Mutating a minibinder against a single-stranded DNA-binding protein

A surface where charged side chains lie among greasy ones poses a double problem: a binder must cover the nonpolar groups without stranding the charges beside them. This site, on the single-stranded DNA-binding protein from Eubacteriales, is such a surface, with lysine, arginine and acidic residues scattered around valine, leucine and aromatic rings, mostly on strands. Every structure and every effect on binding described here comes from computation, and none has been measured.

The target sequence: MNTVNLIGRLTKDPDISFININGESKKIAKYVLAVDRMGSKEADFILCSVIDKGAEWIENNIKKASRIGIVGSIHTSTYEKNGVSVIKTEIKVKEQYFA

The starting design, a 94-residue helical minibinder: MTEEEVIRILEGYRDDERLSPADRRLVELSLEEYEETGDYRYLFLAAEAAYGQGFAEAMQAFAQFARENGIKLSADDYIDASDVVEEKLKRIEA

A model of the two together, with the target as the first chain:
């Protein structure tokens, strides 16, 4: 099971672009969600992405400081910088709601 | 993670063509604001500019530095600081 449920606010306007999947151009929205820790001043900053209809919803409805709820899954990947592998962790979003 | 190490990493992204010109300017302006004020919110802004494009190293460096130095930042701290820098960015591009 790989399921994450978060409520938070966007740190800035979402990044809207297009990616190619199996020869099809698909819209993708990327954003960082600031999630407050209960009983603390601190927040966690979570990298999120969503494609297709979810990206359109974000583009049309959501901006910096918007509060949303998401359901998605944790995905990891790597990239290299100066010969060193860097692991990044992000949420592939499946559901998004006004919160 | 030292402050100097964090700044060095972020300066690398300021100059990195994998970031858009706008994101590179955001890193640059945020670092300048940090240098002028000493306010860690602007160091955080610089890190997030690269992080939002998938460069996790930037946020990992800042987060480790913040943890080791007892720096606690809220969503409001970030959003408030971003308003300052974004206003400056608009004036430059106007």
């Amino acid at each position: 099971m790989n399921t994450v449920n978060l409520i938070g606010r966007l740190t800035k306007d979402p990044d809207i672009s297009f990616i190619n999947i199996n020869g099809e151009s698909k819209k993708i929205a990327k954003y960082v969600l600031a999630v407050d820790r209960m009983g603390s001043k601190e927040a966690d900053f979570i990298l999120c992405s969503v494609i297709d209809k979810g990206a359109e919803w974000i583009e049309n409805n959501i901006k910096k400081a918007s509060r949303i709820g998401i359901v998605g899954s944790i995905h990891t990947s790597t990239y290299e910088k100066n010969g060193v592998s860097v692991i990044k962790t992000e949420i592939k979003v499946k559901e998004q709601y006004f919160a | 993670m030292t402050e100097e190490e964090v700044i060095r990493i972020l300066e690398g992204y300021r100059d990195d063509e994998r970031l858009s010109p706008a994101d590179r300017r955001l890193v640059e302006l945020s670092l300048e604001e940090y240098e002028e004020t000493g306010d860690y919110r602007y160091l955080f802004l610089a890190a997030e500019a690269a992080y939002g494009q998938g460069f996790a190293e930037a946020m990992q460096a800042f987060a480790q530095f913040a943890r080791e130095n007892g720096i606690k930042l809220s969503a409001d701290d970030y959003i408030d600081a971003s308003d300052v820098v974004e206003e400056k960015l608009k004036r430059i591009e106007a």

Each round mutates the binder and compares the variant with the reference, the best design so far, which at first is the starting design.

Round 1 introduces p.Ala75Val/p.Tyr78Asn in helix 5. Ala75 grazes the target's Arg9, Ala34, Asp36, Ala43 and Phe45, while Tyr78 rests on its Thr11. In this model, the pair appears to leave the binder worse at binding, and no reliable pose emerges. Valine may crowd a close approach, or asparagine may cover less surface than the ring; the two effects cannot be separated.

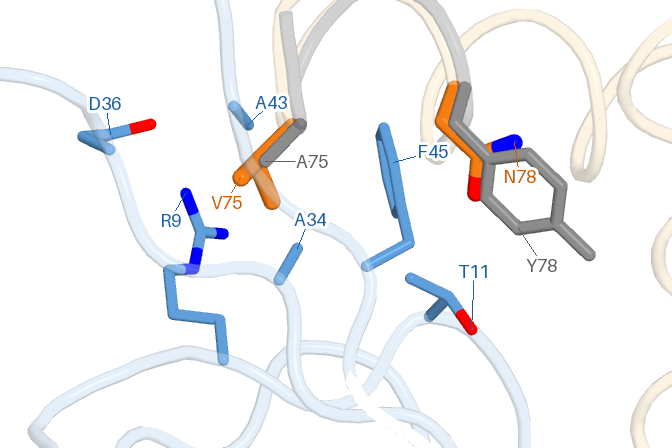
Binder mutations p.Ala75Val/p.Tyr78Asn near the target's Arg9, Thr11 and Phe45, with old side chains gray, new ones orange and target residues blue. These views use one predicted model apiece and draw its polar contacts as dashes; the description keeps to bonds found in a majority of the models.

Round 2 makes p.Gly52Asp in helix 3, where the glycine lightly brushes the target's Val32 and Leu47. The variant is predicted to bind less avidly than the reference. Its placement is uncertain, but glycine lets a helix lie close to another surface, and a side chain here plausibly gets in the way.

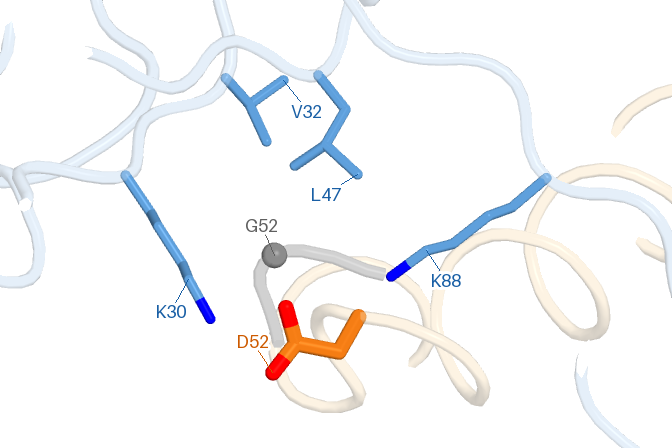
p.Gly52Asp laid onto the reference pose, with the target's Lys30, Val32, Leu47 and Lys88.

For round 3, consider p.Ser74Asp/p.Glu86Pro. Ser74, in a loop, skims the target's Lys41, Ala43 and Phe45, and Glu86 in helix 5 forms a salt bridge with its Lys64. Predicted affinity is lowered, with no dependable pose. Proline removes the charge and tends to disrupt helices, though the aspartate could also contribute.

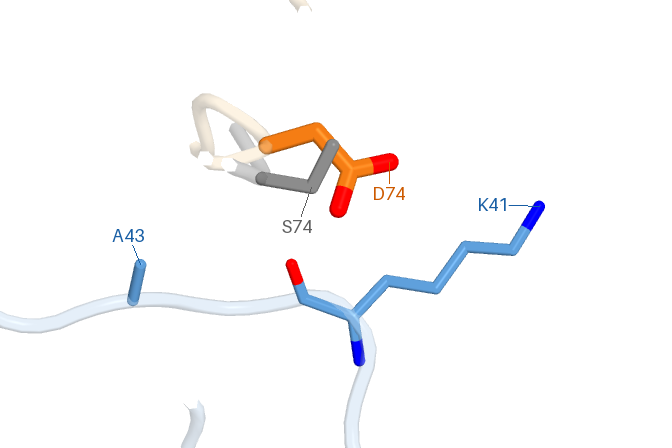
p.Ser74Asp beside the target's Lys41 and Ala43.

Round 4 tests p.Phe55Tyr, at a loop residue lying against the target's Tyr79. Assuming the binder acquires it, the complex is expected to be about as stable as before. Tyrosine keeps the ring contact, so its hydroxyl seems to add little. Elsewhere, the backbones of binder Ser74 and Ala75 gain hydrogen bonds to the target's Lys41 and Asp36, while binder Tyr13 leaves the target's Lys81. The reference stays.

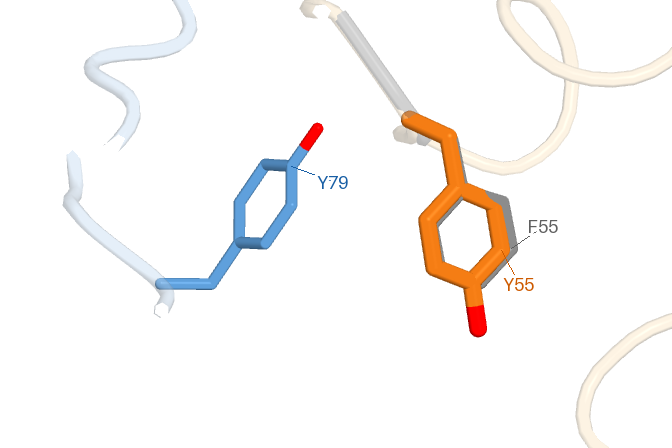
p.Phe55Tyr with the target's Tyr79.

Round 5 brings p.Glu48Leu/p.Asp83Ser. Glu48 in helix 3 hydrogen-bonds to the target's Thr11, pairs with its Lys12 and touches its Val32; Asp83 in helix 5 forms a salt bridge with its Lys64. The pair leaves the binder an equally good one by prediction and is not kept. Leu48 settles against the target's Phe45, and Ser83 hydrogen-bonds to Lys64. These substitutes may offset the lost salt bridges, even though binder Leu73 also gives up its backbone bond to the target's Ala43.

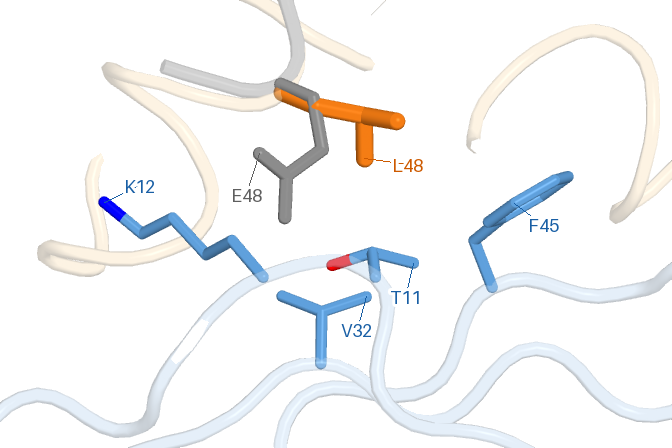
p.Glu48Leu among the target's Thr11, Lys12, Val32 and Phe45.

Round 6 combines p.Asp39Asn/p.Ser82Asp. Asp39, in a loop, has no lasting contact with the target, whereas Ser82 in helix 5 hydrogen-bonds to the target's Lys64. The expected effect on affinity is detrimental, and the binder cannot be placed reliably. An acid near lysine looks attractive, but binder Asp83 and Glu86 already engage that lysine, so another may crowd like charges. The change at 39 cannot be excluded.

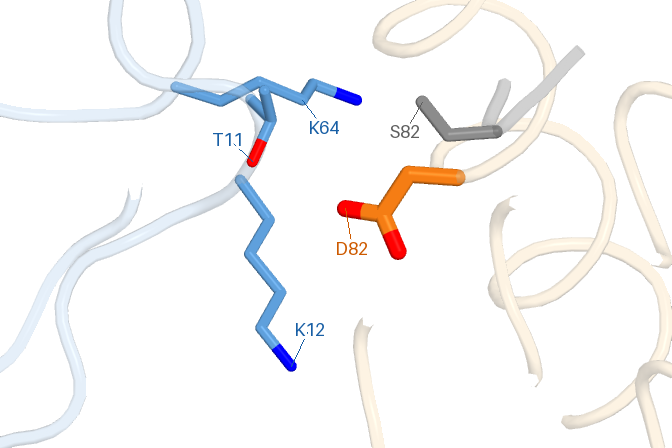
p.Ser82Asp near the target's Thr11, Lys12 and Lys64.

Round 7 applies p.Glu48Arg/p.Phe55Val, replacing the binder's partners for the target's Lys12 and Tyr79, respectively. In this model, the mutations appear to make the binder worse at binding, and leave its pose unresolved. Arginine would put positive charge near a lysine, and valine offers less surface than a ring. Either could be responsible.

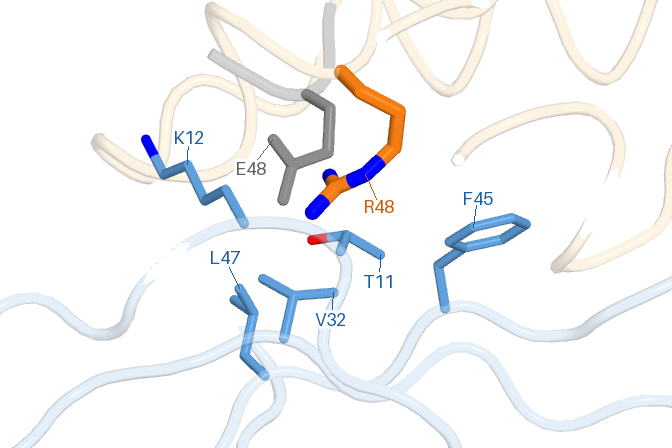
p.Glu48Arg with the target's Lys12, Val32, Phe45 and Leu47.

Round 8 reverses a charge with p.Lys72Glu, at a loop residue resting on the target's Glu42. The variant is expected to bind about as well as the reference, which stays. Glu72 still lies against Glu42 despite their like charges, suggesting that charge matters little here, perhaps because water screens it.

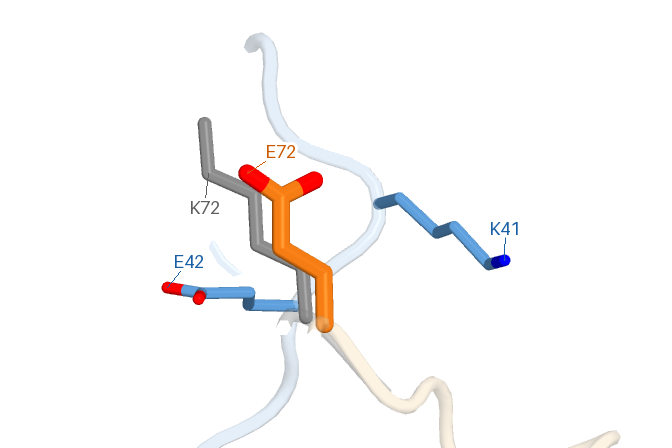
p.Lys72Glu beside the target's Lys41 and Glu42.

For round 9, consider p.Ala56Leu/p.Ser74Lys. Ala56 in helix 4 touches the target's Lys88 and hydrogen-bonds through its backbone to the target's Tyr79; Ser74 skims the target around Lys41. Computed affinity is lowered, and no trustworthy pose results. Leucine may be too large for so close an approach, or the new lysine may repel Lys41.

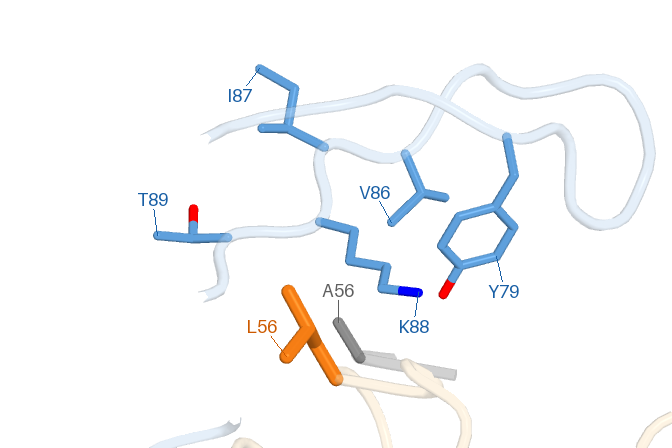
p.Ala56Leu with the target's Tyr79, Val86, Ile87 and Lys88.

Round 10 makes p.Glu48Ile alone, replacing the glutamate that meets the target's Thr11, Lys12 and Val32. With this mutation, the complex is predicted to be as stable as before, so the reference is unchanged. Ile48 and binder Met59 now both contact the target's Phe45. As with leucine, nonpolar packing seems able to stand in for the polar bonds.

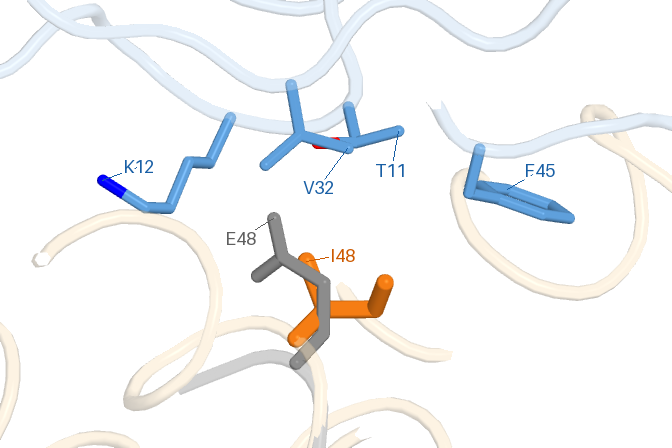
p.Glu48Ile among the target's Thr11, Lys12, Val32 and Phe45.

Round 11 introduces p.Tyr13Met in helix 1, where the ring leans on the target's Lys81. It leaves the binder equally good in the model and is set aside. Met13 finds no lasting partner. Binder Glu57 gains contact with the target's Tyr79 as Phe55 loses it, and Glu48 loses its salt bridge. The Tyr13 contact appears dispensable in this pose.

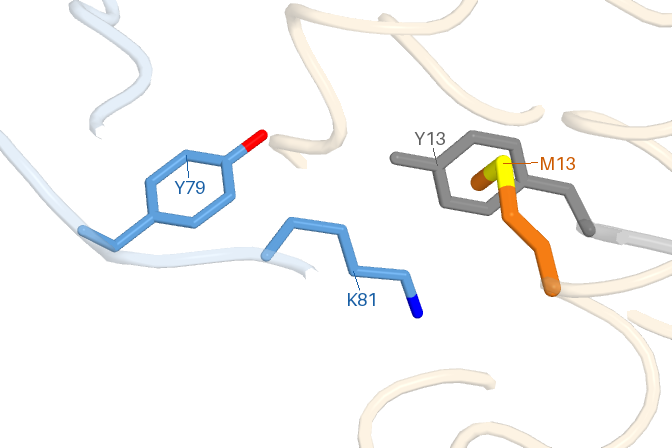
p.Tyr13Met near the target's Tyr79 and Lys81.

Round 12 tests p.Ser82His, replacing the serine that hydrogen-bonds to the target's Lys64. The predicted effect on affinity is beneficial, and this variant becomes the reference. His82 keeps the hydrogen bond and also lies against the target's Lys12 and Lys64, while binder Tyr51 gains contact with the target's Phe45. A lysine has a long hydrocarbon stem beneath its charged tip, and a polar ring can plausibly serve both parts.

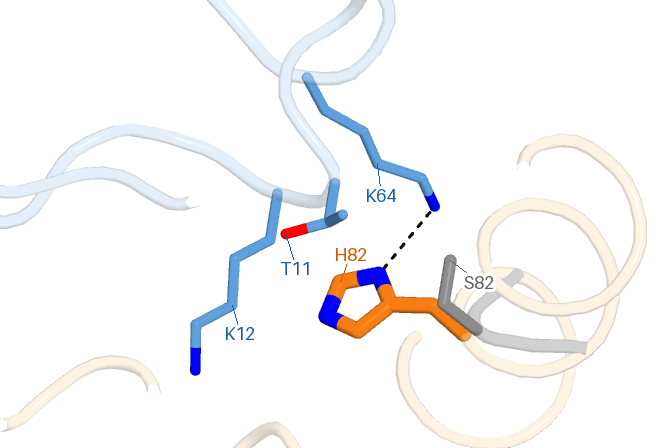
p.Ser82His with the target's Thr11, Lys12 and Lys64.

Round 13 adds p.Glu48Asp/p.Gly52Leu to the His82 design. Glu48 still engages the target's Thr11, Lys12 and Val32, and Gly52 grazes its Lys30, Val32 and Leu47. In this model, the pair appears to leave the binder far worse at binding, without a credible pose. Aspartate shortens the reach at 48, while leucine adds bulk where room seems scarce; neither is tested alone.

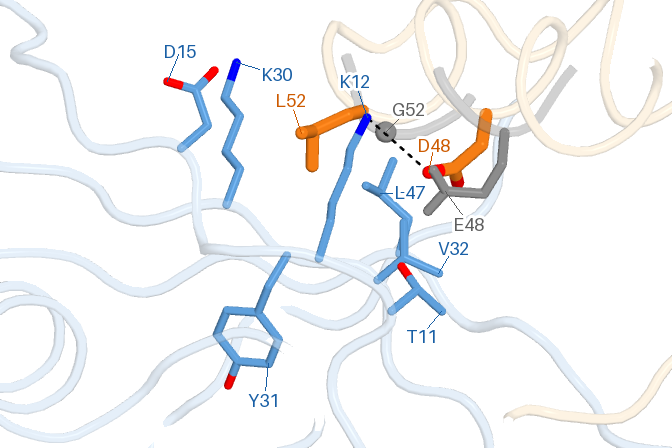
p.Glu48Asp/p.Gly52Leu near the target's Thr11, Lys12, Val32 and Leu47.

Round 14 joins p.Glu48Thr/p.Lys72Asp, at the residues that meet the target's Lys12 and Glu42, respectively. The variant is predicted to bind far less avidly than the reference. Thr48 retains only the contact with the target's Val32, and Asp72 sits against the like-charged Glu42. Since an acid at 72 was tolerated earlier, suspicion falls on threonine, which loses the polar bonds without reaching the target's Phe45, but this remains an inference.

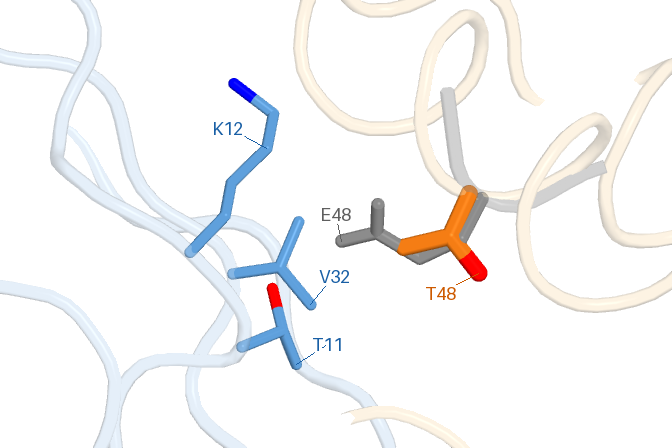
p.Glu48Thr with the target's Thr11, Lys12 and Val32.

For round 15, consider p.Gly52Glu, at the glycine that brushes the target's Lys30, Val32 and Leu47. Relative to the reference, predicted affinity is lowered. Glu52 touches Val32 and forms a salt bridge with the target's Lys12, while binder Asp16 loses one with the target's Lys81. Every replacement tried at 52 accompanies a predicted loss, whether acidic or nonpolar, which suggests that the space matters more than the added contacts.

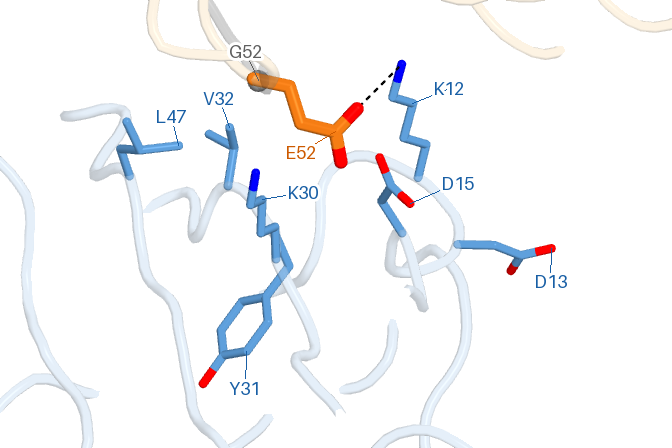
p.Gly52Glu with the target's Lys12, Lys30, Val32 and Leu47.

Round 16 makes p.Glu48Phe, again at the partner of the target's Thr11, Lys12 and Val32. Assuming the binder acquires it, the complex is expected to be far less stable. The ring covers the target's Thr11, Val32 and Phe45, but binder Tyr51 loses its hydrogen bond to the backbone of the target's Leu47, and binder Ala56 leaves the target's Lys88. Leucine and isoleucine were tolerated in the starting design, so the larger, rigid ring may be displacing its neighbours.

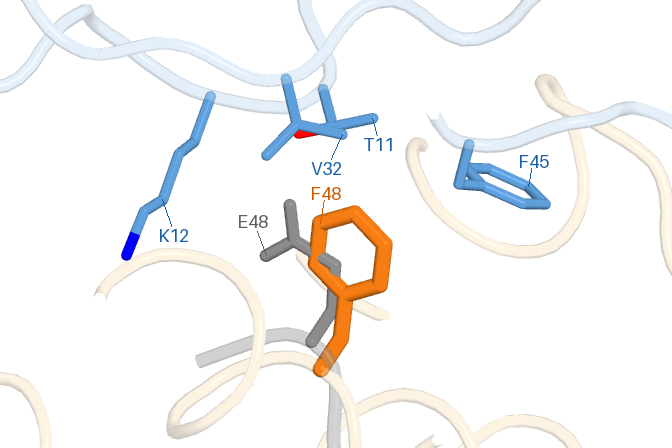
p.Glu48Phe among the target's Thr11, Lys12, Val32 and Phe45.

Round 17 introduces p.Asp23Thr/p.Leu45Ile. Asp23 in helix 2 forms a salt bridge with the target's Lys12 in the reference, and Leu45 in helix 3 has no persistent target contact. The pair leaves the binder a much stronger one by prediction, and it becomes the reference.

Neither new residue holds a steady contact with the target, but the whole binder shifts. Its Met1, Glu5 and Arg8 now reach the target's Val86, Val84 and Asn82, respectively. Meanwhile, binder Phe44 leaves the target's Phe45, and Glu48 loses its bonds to Thr11 and Lys12. Removing a charge or altering the packing between helices may favor the new seating, but local contacts do not explain the gain, and neither mutation can claim it alone.

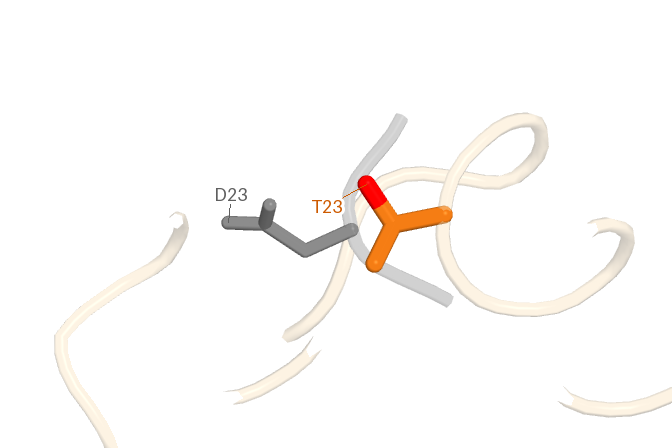
p.Asp23Thr, with the previous binder laid onto the new pose and no target residue close enough to be drawn.

Round 18 applies p.Ala75Ile/p.Ile79Asp in helix 5. Ala75 grazes the target around Ala34, Asp36 and Ala43, and Ile79 nestles against its Arg9, Thr11, Lys64 and Ala65. The expected effect on affinity is strongly detrimental, with no reliable pose. Aspartate may be a poor substitute for nonpolar packing even among basic residues, and isoleucine may overfill position 75.

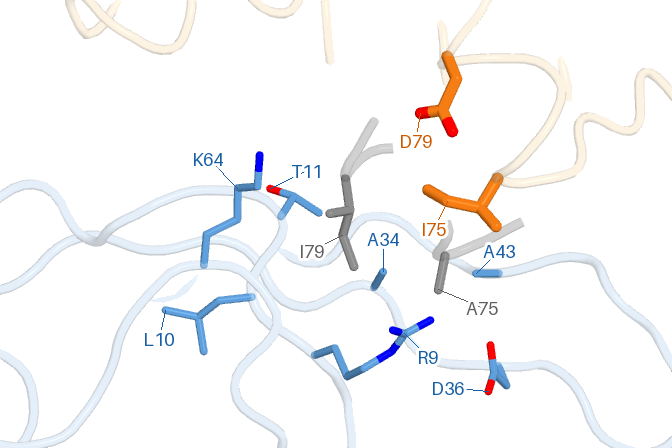
p.Ala75Ile/p.Ile79Asp laid onto the reference pose, with the target's Arg9, Thr11, Ala43 and Lys64.

The best design overall carries p.Asp23Thr/p.Leu45Ile/p.Ser82His. It has a confidently modelled interface and is predicted to bind far better than the starting design.

Its sequence: MTEEEVIRILEGYRDDERLSPATRRLVELSLEEYEETGDYRYLFIAAEAAYGQGFAEAMQAFAQFARENGIKLSADDYIDAHDVVEEKLKRIEA

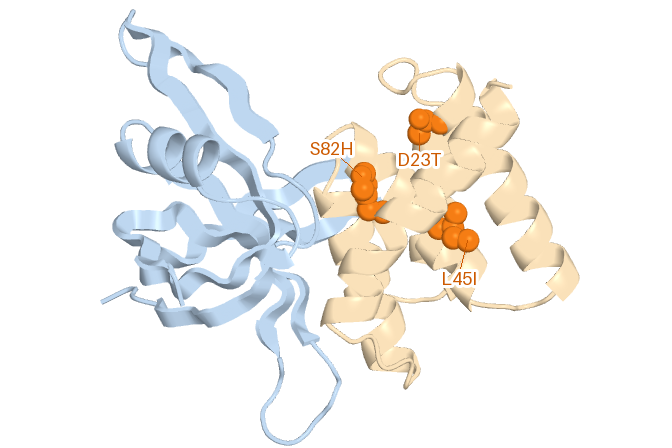
The whole final complex, with the target pale blue, the binder pale orange and side chains that differ from the start as orange spheres.

Against this target, the predictions favor nonpolar packing bordered by polar bonds. In the final model, binder Tyr51, Ala56, Met59, Gln60 and Tyr78 cover the target's Val32, Phe45 and Leu47, and Ile79 fits among its Arg9, Thr11, Lys64 and Ala65. Helix 1 extends the interface, with Ile9 against the target's Lys81, Val84 and Val86, and binder Leu73 pairs backbone to backbone with the target's Ala43. Binder acids Asp16, Glu57, Asp76 and Asp83 meet the target's Lys81, Lys88, Arg9 and Lys64, respectively, while binder Arg67 meets its Glu42 and Asp44. Many of these positions were never varied, so their support is structural only.

The predictions also favor histidine at binder position 82, now against the target's Lys12, and Thr23 with Ile45 as a pair. In the earlier pose they favor glycine at 52 and glutamate or a medium aliphatic residue at 48, while tolerating changes at 13 and 72. They disfavor a phenylalanine at 48 and, less certainly because those mutations came in pairs, bulk at 56 or 75, an acid at 79 or 82, and proline at 86. A new salt bridge alone is no assurance of better predicted binding here; the side chain also has to fit.